Biochemist: The target is a CdiI immunity protein domain-containing protein from Mycobacteriaceae: MTDRPGITDSIAARQNMAAAVCEAFGFPREDWPMFARWAAAPLTPHDEEALYQYVDVMIAERCWKPTDDLLSHLIDLEVDGVELTADDIHRFVATLTTGAR

The starting nanobody, numbered sequentially along its chain, is: EVQLVESGGGVVQPGGSLRLSCAASGFVSHILIMYWYRQAAGIERELIASIGSRGSTTYVDSVKGRFTISRDNSENTMYLQMNSLRAEDTGLYYCTALIIIRRSSRILEAKFYWGQGTLVTVSS

This is the structural model for those sequences.
């Protein structure tokens, strides 16, 4: 994905992507620097757990107070009657944040 | 199948204006971020502007104040308003987008899609 011509796999590019993720998911702006730090280097197991826990909290908040953002959309998303789980969502956020699988 | 289609390119005089469009079609879950690139002859493709899902924008210095990127999420369409055009703006303008797709019942993927490009010629 990041190997395509015209898109660099620099720290700055990864941090810009992390900001786009935070914007799309509606995460509070005070937390964006944390995602930028996570994007700059491979996640440690500790940081991976912190990211998962953070997203789980955000999911819970959307479940009782829906917002107009990508996270609320993903919680409600259904294809052929199948909904995403919390695990599906926070793995996806981690993948987007780091550009890794 | 997701497709991006650019339109609005053409020939204009220096100082003129053009509005480019990039429409996404097909099965689209969500578009995270959209970009405009341009490529002049003999030069590598250059990122010139980006827009996030909630309207956050970036611009390269050479187009700031002259170009405005905007986005209509209800139509999955992005626009680039190009004012005060100069000869050096001549080139093939590409849109690209990072789009969330559903690969299976529980698997999401984000993929970059590219349009074919629309030609902008600024000639005196």
């Amino acid at each position: 994905m990041t190997d395509r011509p015209g898109i660099t796999d620099s720290i700055a590019a990864r941090q810009n992507m992390a900001a786009a993720v935070c914007e799309a998911f509606g995460f509070p702006r005070e937390d964006w620097p944390m995602f930028a730090r996570w994007a700059a280097a491979p996640l440690t197991p500790h940081d991976e757990e912190a990211l998962y826990q953070y997203v789980d909290v955000m999911i819970a908040e959307r479940c009782w107070k829906p917002t107009d953002d990508l996270l609320s959309h993903l919680i409600d998303l259904e294809v052929d009657g199948v909904e995403l789980t919390a695990d599906d969502i926070h793995r996806f956020v981690a993948t987007l944040t780091t550009g890794a699988r | 199948e997701v497709q991006l289609v650019e339109s609005g390119g053409g020939v204009v005089q220096p100082g003129g204006s053009l509005r480019l469009s990039c429409a996404a079609s097909g099965f689209v879950s969500h578009i995270l971020i959209m970009y405009w690139y341009r490529q002049a002859a003999g030069i590598e493709r250059e990122l010139i502007a980006s827009i996030g899902s909630r309207g956050s924008t970036t611009y390269v210095d050479s187009v700031k104040g002259r170009f405005t990127i905007s986005r209509d999420n209800s139509e999955n369409t992005m626009y680039l308003q190009m004012n005060s055009l100069r000869a050096e703006d001549t080139g093939l303008y590409y849109c690209t987008a990072l789009i969330i797709i559903r690969r299976s019942s529980r698997i999401l993927e984000a993929k970059f899609y590219w349009g074919q490009g629309t030609l902008v010629t600024v000639s005196s």

Structural biologist: Every structure and binding outcome here is predicted by computation rather than measured.

Biochemist: What does R106Y do in the binder's CDR3?

Structural biologist: Predicted affinity falls. Arg106 lies against the target's Val82, hydrogen-bonds to the backbone of Glu83 and forms a salt bridge with Asp88. Tyrosine replaces that flexible, charged chain with a neutral ring, but the mutant cannot be placed reliably, so the cause is uncertain. The starting sequence remains the working design.

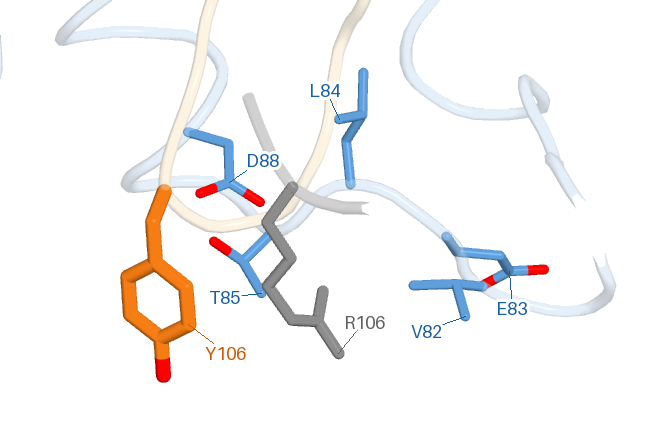
R106Y is overlaid on the earlier pose, with the old side chain gray, the new one orange, and target residues including Val82, Glu83 and Asp88 blue. In every panel, a dashed line is a polar contact in that particular model; a bond that most other predictions lack is treated as absent in the text.

Biochemist: And F112W, further along that loop?

Structural biologist: Predicted affinity is about the same. Tryptophan covers the target's Ile7 and Met17, as phenylalanine does. The pose shifts and the binder's Trp114 loses contact with target Arg4, so the larger ring brings no evident advantage. Phe112 stays.

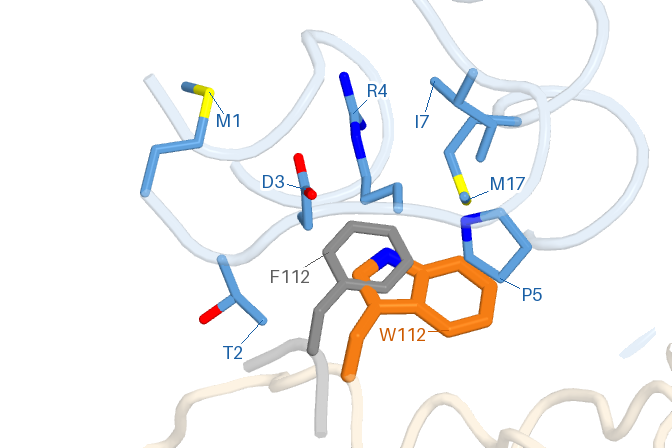
F112W is shown with target Arg4, Ile7 and Met17.

Biochemist: What about Y35F in CDR1?

Structural biologist: That mutant is less likely to bind, by the model. Tyr35 only grazes the target's Met17, yet without its hydroxyl no dependable pose emerges. The contacts don't explain this, and tyrosine is retained.

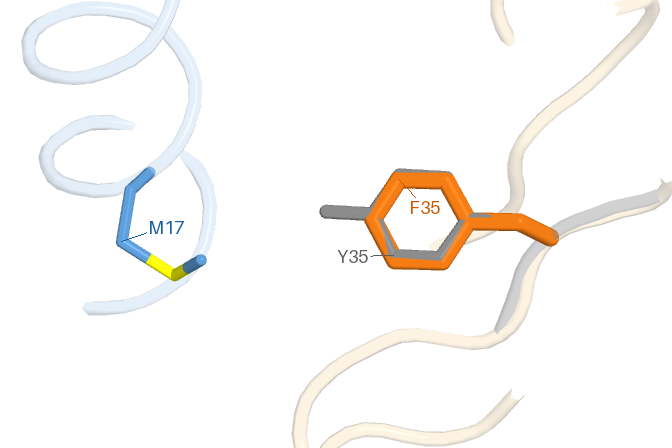
Y35F is overlaid on the earlier pose beside target Met17.

Biochemist: How does H30F fare, also in CDR1?

Structural biologist: Predicted affinity rises sharply. His30 rests on the target's Leu70, whereas phenylalanine reaches both Leu70 and Ala24. A nonpolar ring probably suits these hydrophobic helix residues better than polar histidine does. Elsewhere, binder Leu32 gains contact with target Ala20, and binder Ser56 adds a hydrogen bond to target Glu23. H30F enters the working design.

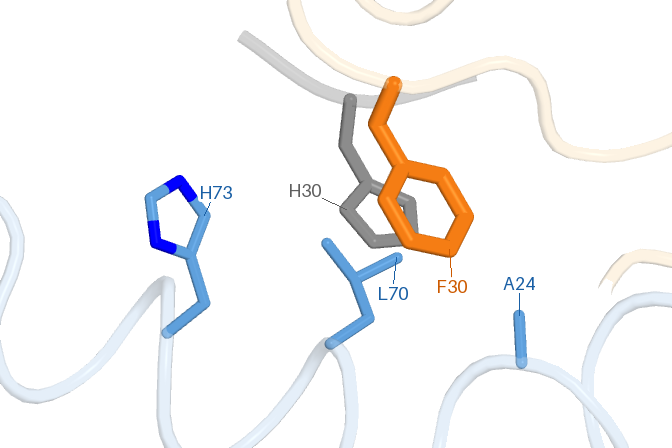
H30F is shown with target Ala24, Leu70 and His73.

Biochemist: What happens with S50A in CDR2?

Structural biologist: It gives a poorer predicted binder and is dropped. Neither serine nor alanine touches the target consistently. In CDR3, however, Ser105 moves from target Val82 to Val79, and the binder's Leu108 loses target Leu84. The hydroxyl may support the binder's shape indirectly.

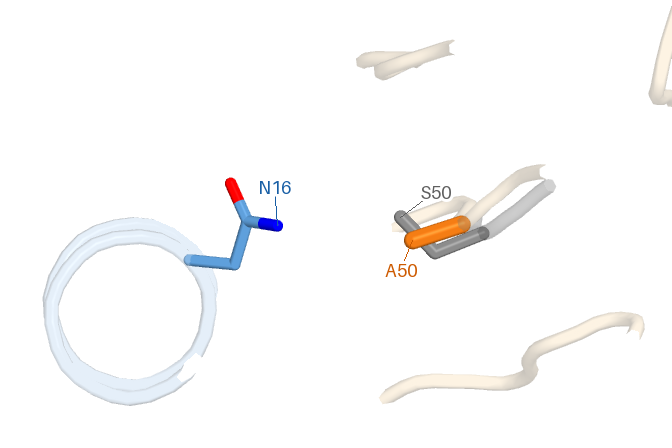
S50A is shown with target Asn16.

Biochemist: And L108D in CDR3?

Structural biologist: That substitution is expected to reduce affinity greatly. Leu108 nestles among the target's Leu74, Leu84 and Phe92, while the aspartate mutant has no convincing placement. Burying a negative charge in that oily patch would presumably be costly, and leucine stays.

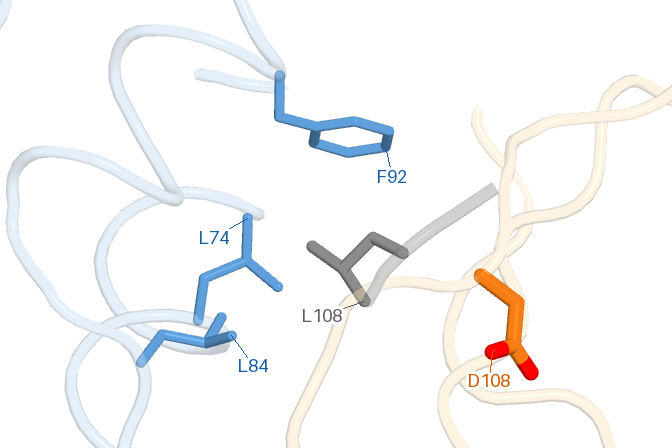
L108D is shown with target Leu74, Leu84 and Phe92.

Biochemist: What does S53G do in CDR2?

Structural biologist: It lowers predicted affinity. Ser53 sits against the target's Ala24. Glycine gives that up for a backbone hydrogen bond to target Glu23, and the binder's Ser56 also settles against that glutamate. The lost packing, or a looser loop, may outweigh those gains. Serine is kept.

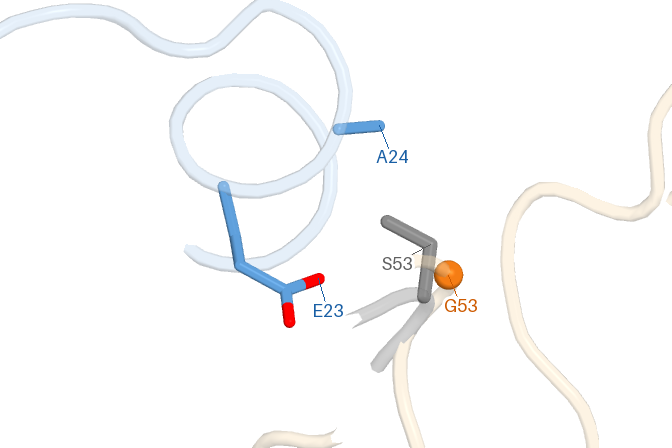
S53G is shown with target Glu23 and Ala24.

Biochemist: How about S56T, in the same loop?

Structural biologist: Predicted affinity holds level, so Ser56 remains. Threonine also carries a hydroxyl and preserves both the backbone and side-chain hydrogen bonds to the target's Glu23. The binder's Arg106 loses its salt bridge to target Asp88, with no apparent net cost.

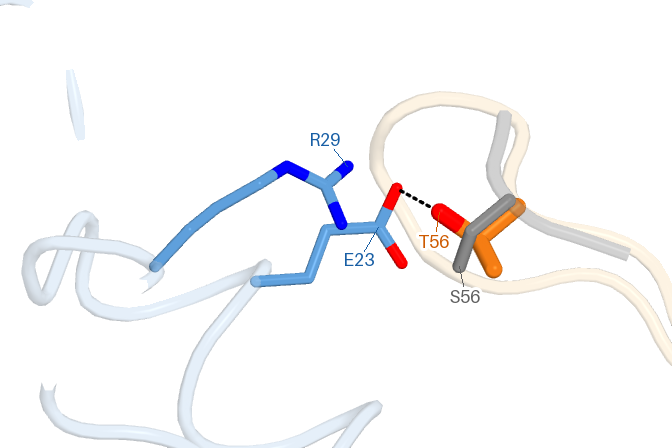
S56T is shown with target Glu23 and Arg29.

Biochemist: And G55E next door?

Structural biologist: The mutant is about as likely to bind, by the model. Both residues hydrogen-bond to the target's Glu23 through their backbone, which may be why even an added negative charge is tolerated. The working design keeps glycine.

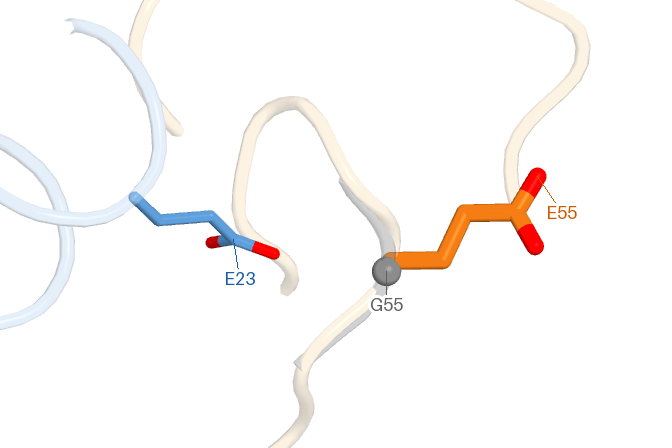
G55E is shown with target Glu23.

Biochemist: What comes of F112Y in CDR3?

Structural biologist: Expected affinity hardly changes. In the current working design, Phe112 lies against the target's Pro5 and Ile7, while tyrosine meets Arg4 instead. Binder Trp114 picks up target Ile7, and binder Leu32 loses target Ala20. This looks like an even trade, and it is not carried forward.

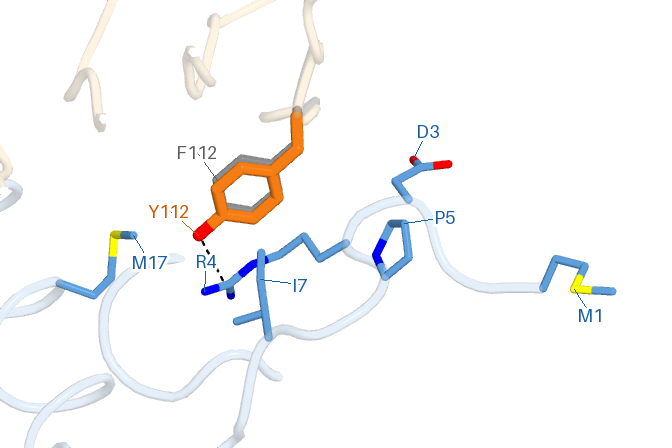
F112Y is shown with target Arg4, Pro5 and Ile7.

Biochemist: And the neighbouring Y113K?

Structural biologist: It is neither a better nor a poorer predicted binder. Neither side chain makes a lasting contact with the target, which plausibly explains why swapping a ring for a charge matters so little. Tyr113 stays.

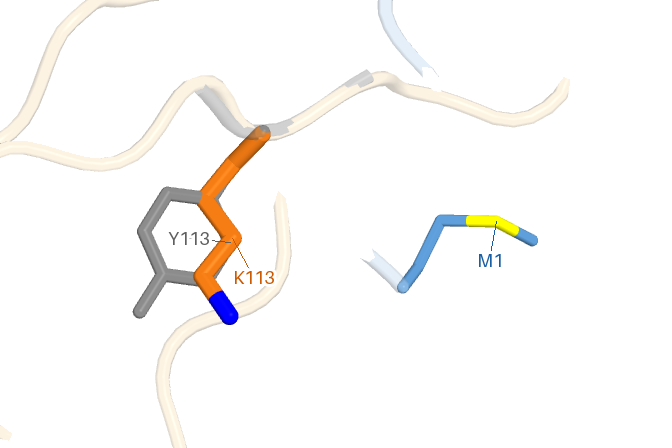
Y113K is shown with target Met1.

Biochemist: What does L32W do in CDR1?

Structural biologist: Predicted affinity falls steeply. Leu32 fits against Ala20 on a target helix, and with tryptophan the binder finds no trustworthy pose. The double ring is probably too bulky for that space, so leucine is retained.

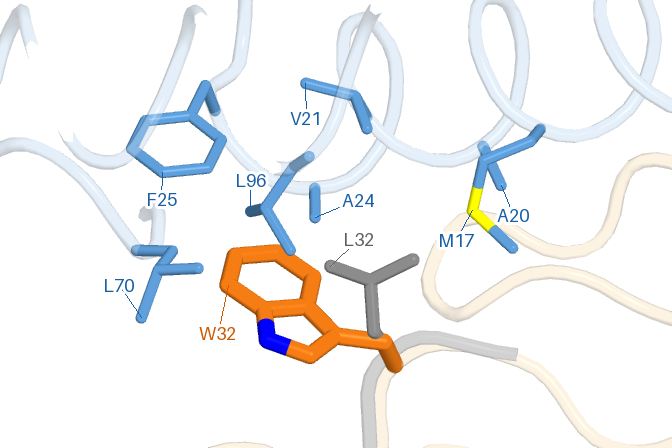
L32W is overlaid on the earlier pose among target residues including Ala20, Val21, Ala24 and Leu96.

Biochemist: Back in CDR3, how does R106F fare?

Structural biologist: It is expected to reduce affinity and is set aside. In the working design, Arg106 touches the target's Val82, hydrogen-bonds to Thr85 and pairs with Asp88. Phenylalanine keeps only the Val82 contact, and the binder's Ser105 loses its own hold on that valine.

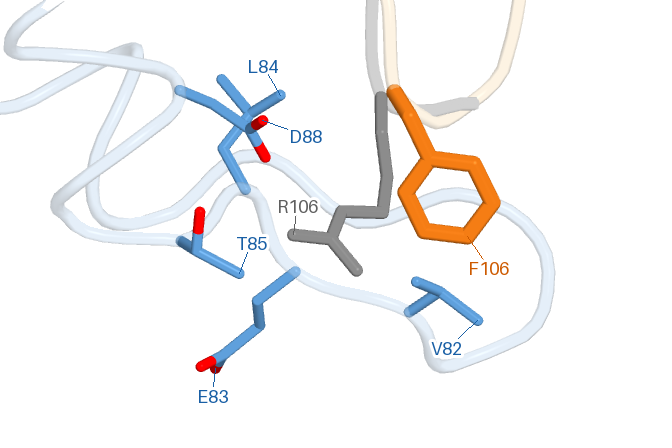
R106F is shown with target Val82, Thr85 and Asp88.

Biochemist: And R106S?

Structural biologist: Predicted affinity is essentially unchanged. Serine merely brushes the target's Asp88, giving up arginine's packing, hydrogen bond and salt bridge. Losing the charge therefore seems insufficient to explain the tyrosine and phenylalanine results. More likely, a rigid aromatic ring fits poorly here. The working design keeps Arg106.

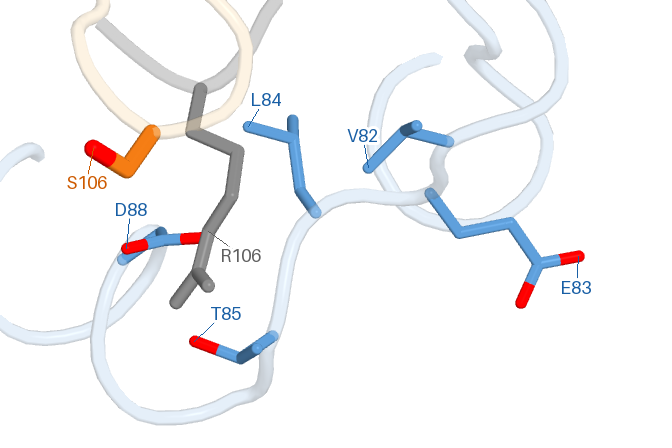
R106S is shown with target Val82, Thr85 and Asp88.

Biochemist: What about S105P, just before it?

Structural biologist: That mutant is a better predicted binder. Proline leans on the target's Val82 just as serine does, and the binder's Ala110 gains contact with target Phe92. Proline restricts the backbone and offers a nonpolar ring, so it may steady CDR3 while matching the valine better. S105P joins H30F in the working design.

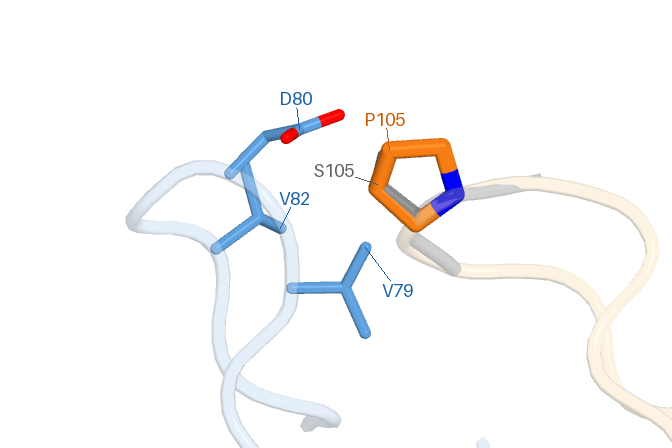
S105P is shown with target Val79, Asp80 and Val82.

Biochemist: With that proline in place, what does F112Y do?

Structural biologist: It again leaves predicted affinity about where it is. Here Phe112 only skims the target's Met17, while tyrosine reaches Asp3, Arg4 and Ile7. Binder Leu32 also gains target Leu96. The added contacts bring no clear benefit, perhaps because the target's N-terminal stretch is mobile, and phenylalanine stays.

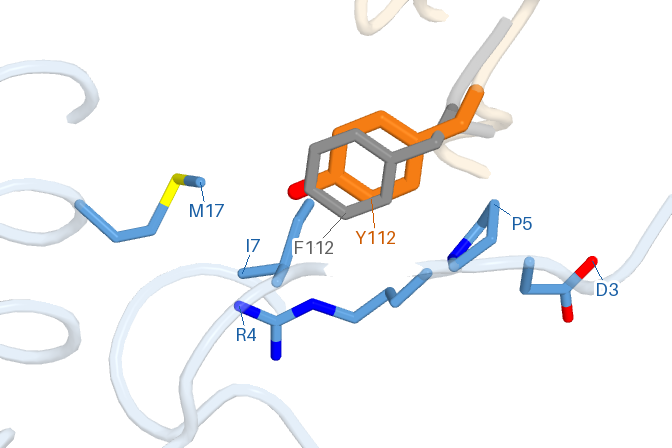
F112Y is shown with target Asp3, Arg4, Ile7 and Met17.

Biochemist: Which design comes out best overall?

Structural biologist: H30F/S105P is a far better predicted binder than the start, though its interface is modelled with only moderate confidence. Its sequence is: EVQLVESGGGVVQPGGSLRLSCAASGFVSFILIMYWYRQAAGIERELIASIGSRGSTTYVDSVKGRFTISRDNSENTMYLQMNSLRAEDTGLYYCTALIIIRRSPRILEAKFYWGQGTLVTVSS

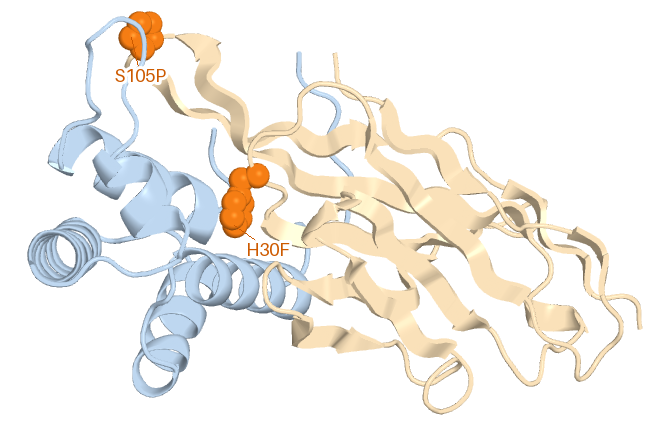
The whole complex has the target in pale blue and the binder in pale orange, with the H30F/S105P side chains as orange spheres.

Biochemist: So what does this target want from a binder?

Structural biologist: The predictions favor nonpolar side chains sized to its hydrophobic surfaces. In CDR1, that means Phe30 against target Ala24 and Leu70, with the smaller Leu32 and Ile33 against target Ala20. In CDR3, it means Leu108 among target Leu74, Leu84 and Phe92, and Pro105 against target Val82. The binder's Leu98, Ile100, Arg102 and Ala110 extend this packing, although no mutant tests them.

The main polar anchor appears to be the target's Glu23, held by the backbone of binder residues 54 to 56 and a serine or threonine hydroxyl at 56. The predictions also favor keeping the binder's Tyr35, Ser50 and Ser53, where even small trims lower expected affinity. Binder positions 55, 112 and 113 tolerate the substitutions tried without gaining from them. The changes to avoid, by the model, are a negative charge at 108, tryptophan's bulk at 32 and an aromatic ring at 106, where the salt bridge itself seems dispensable.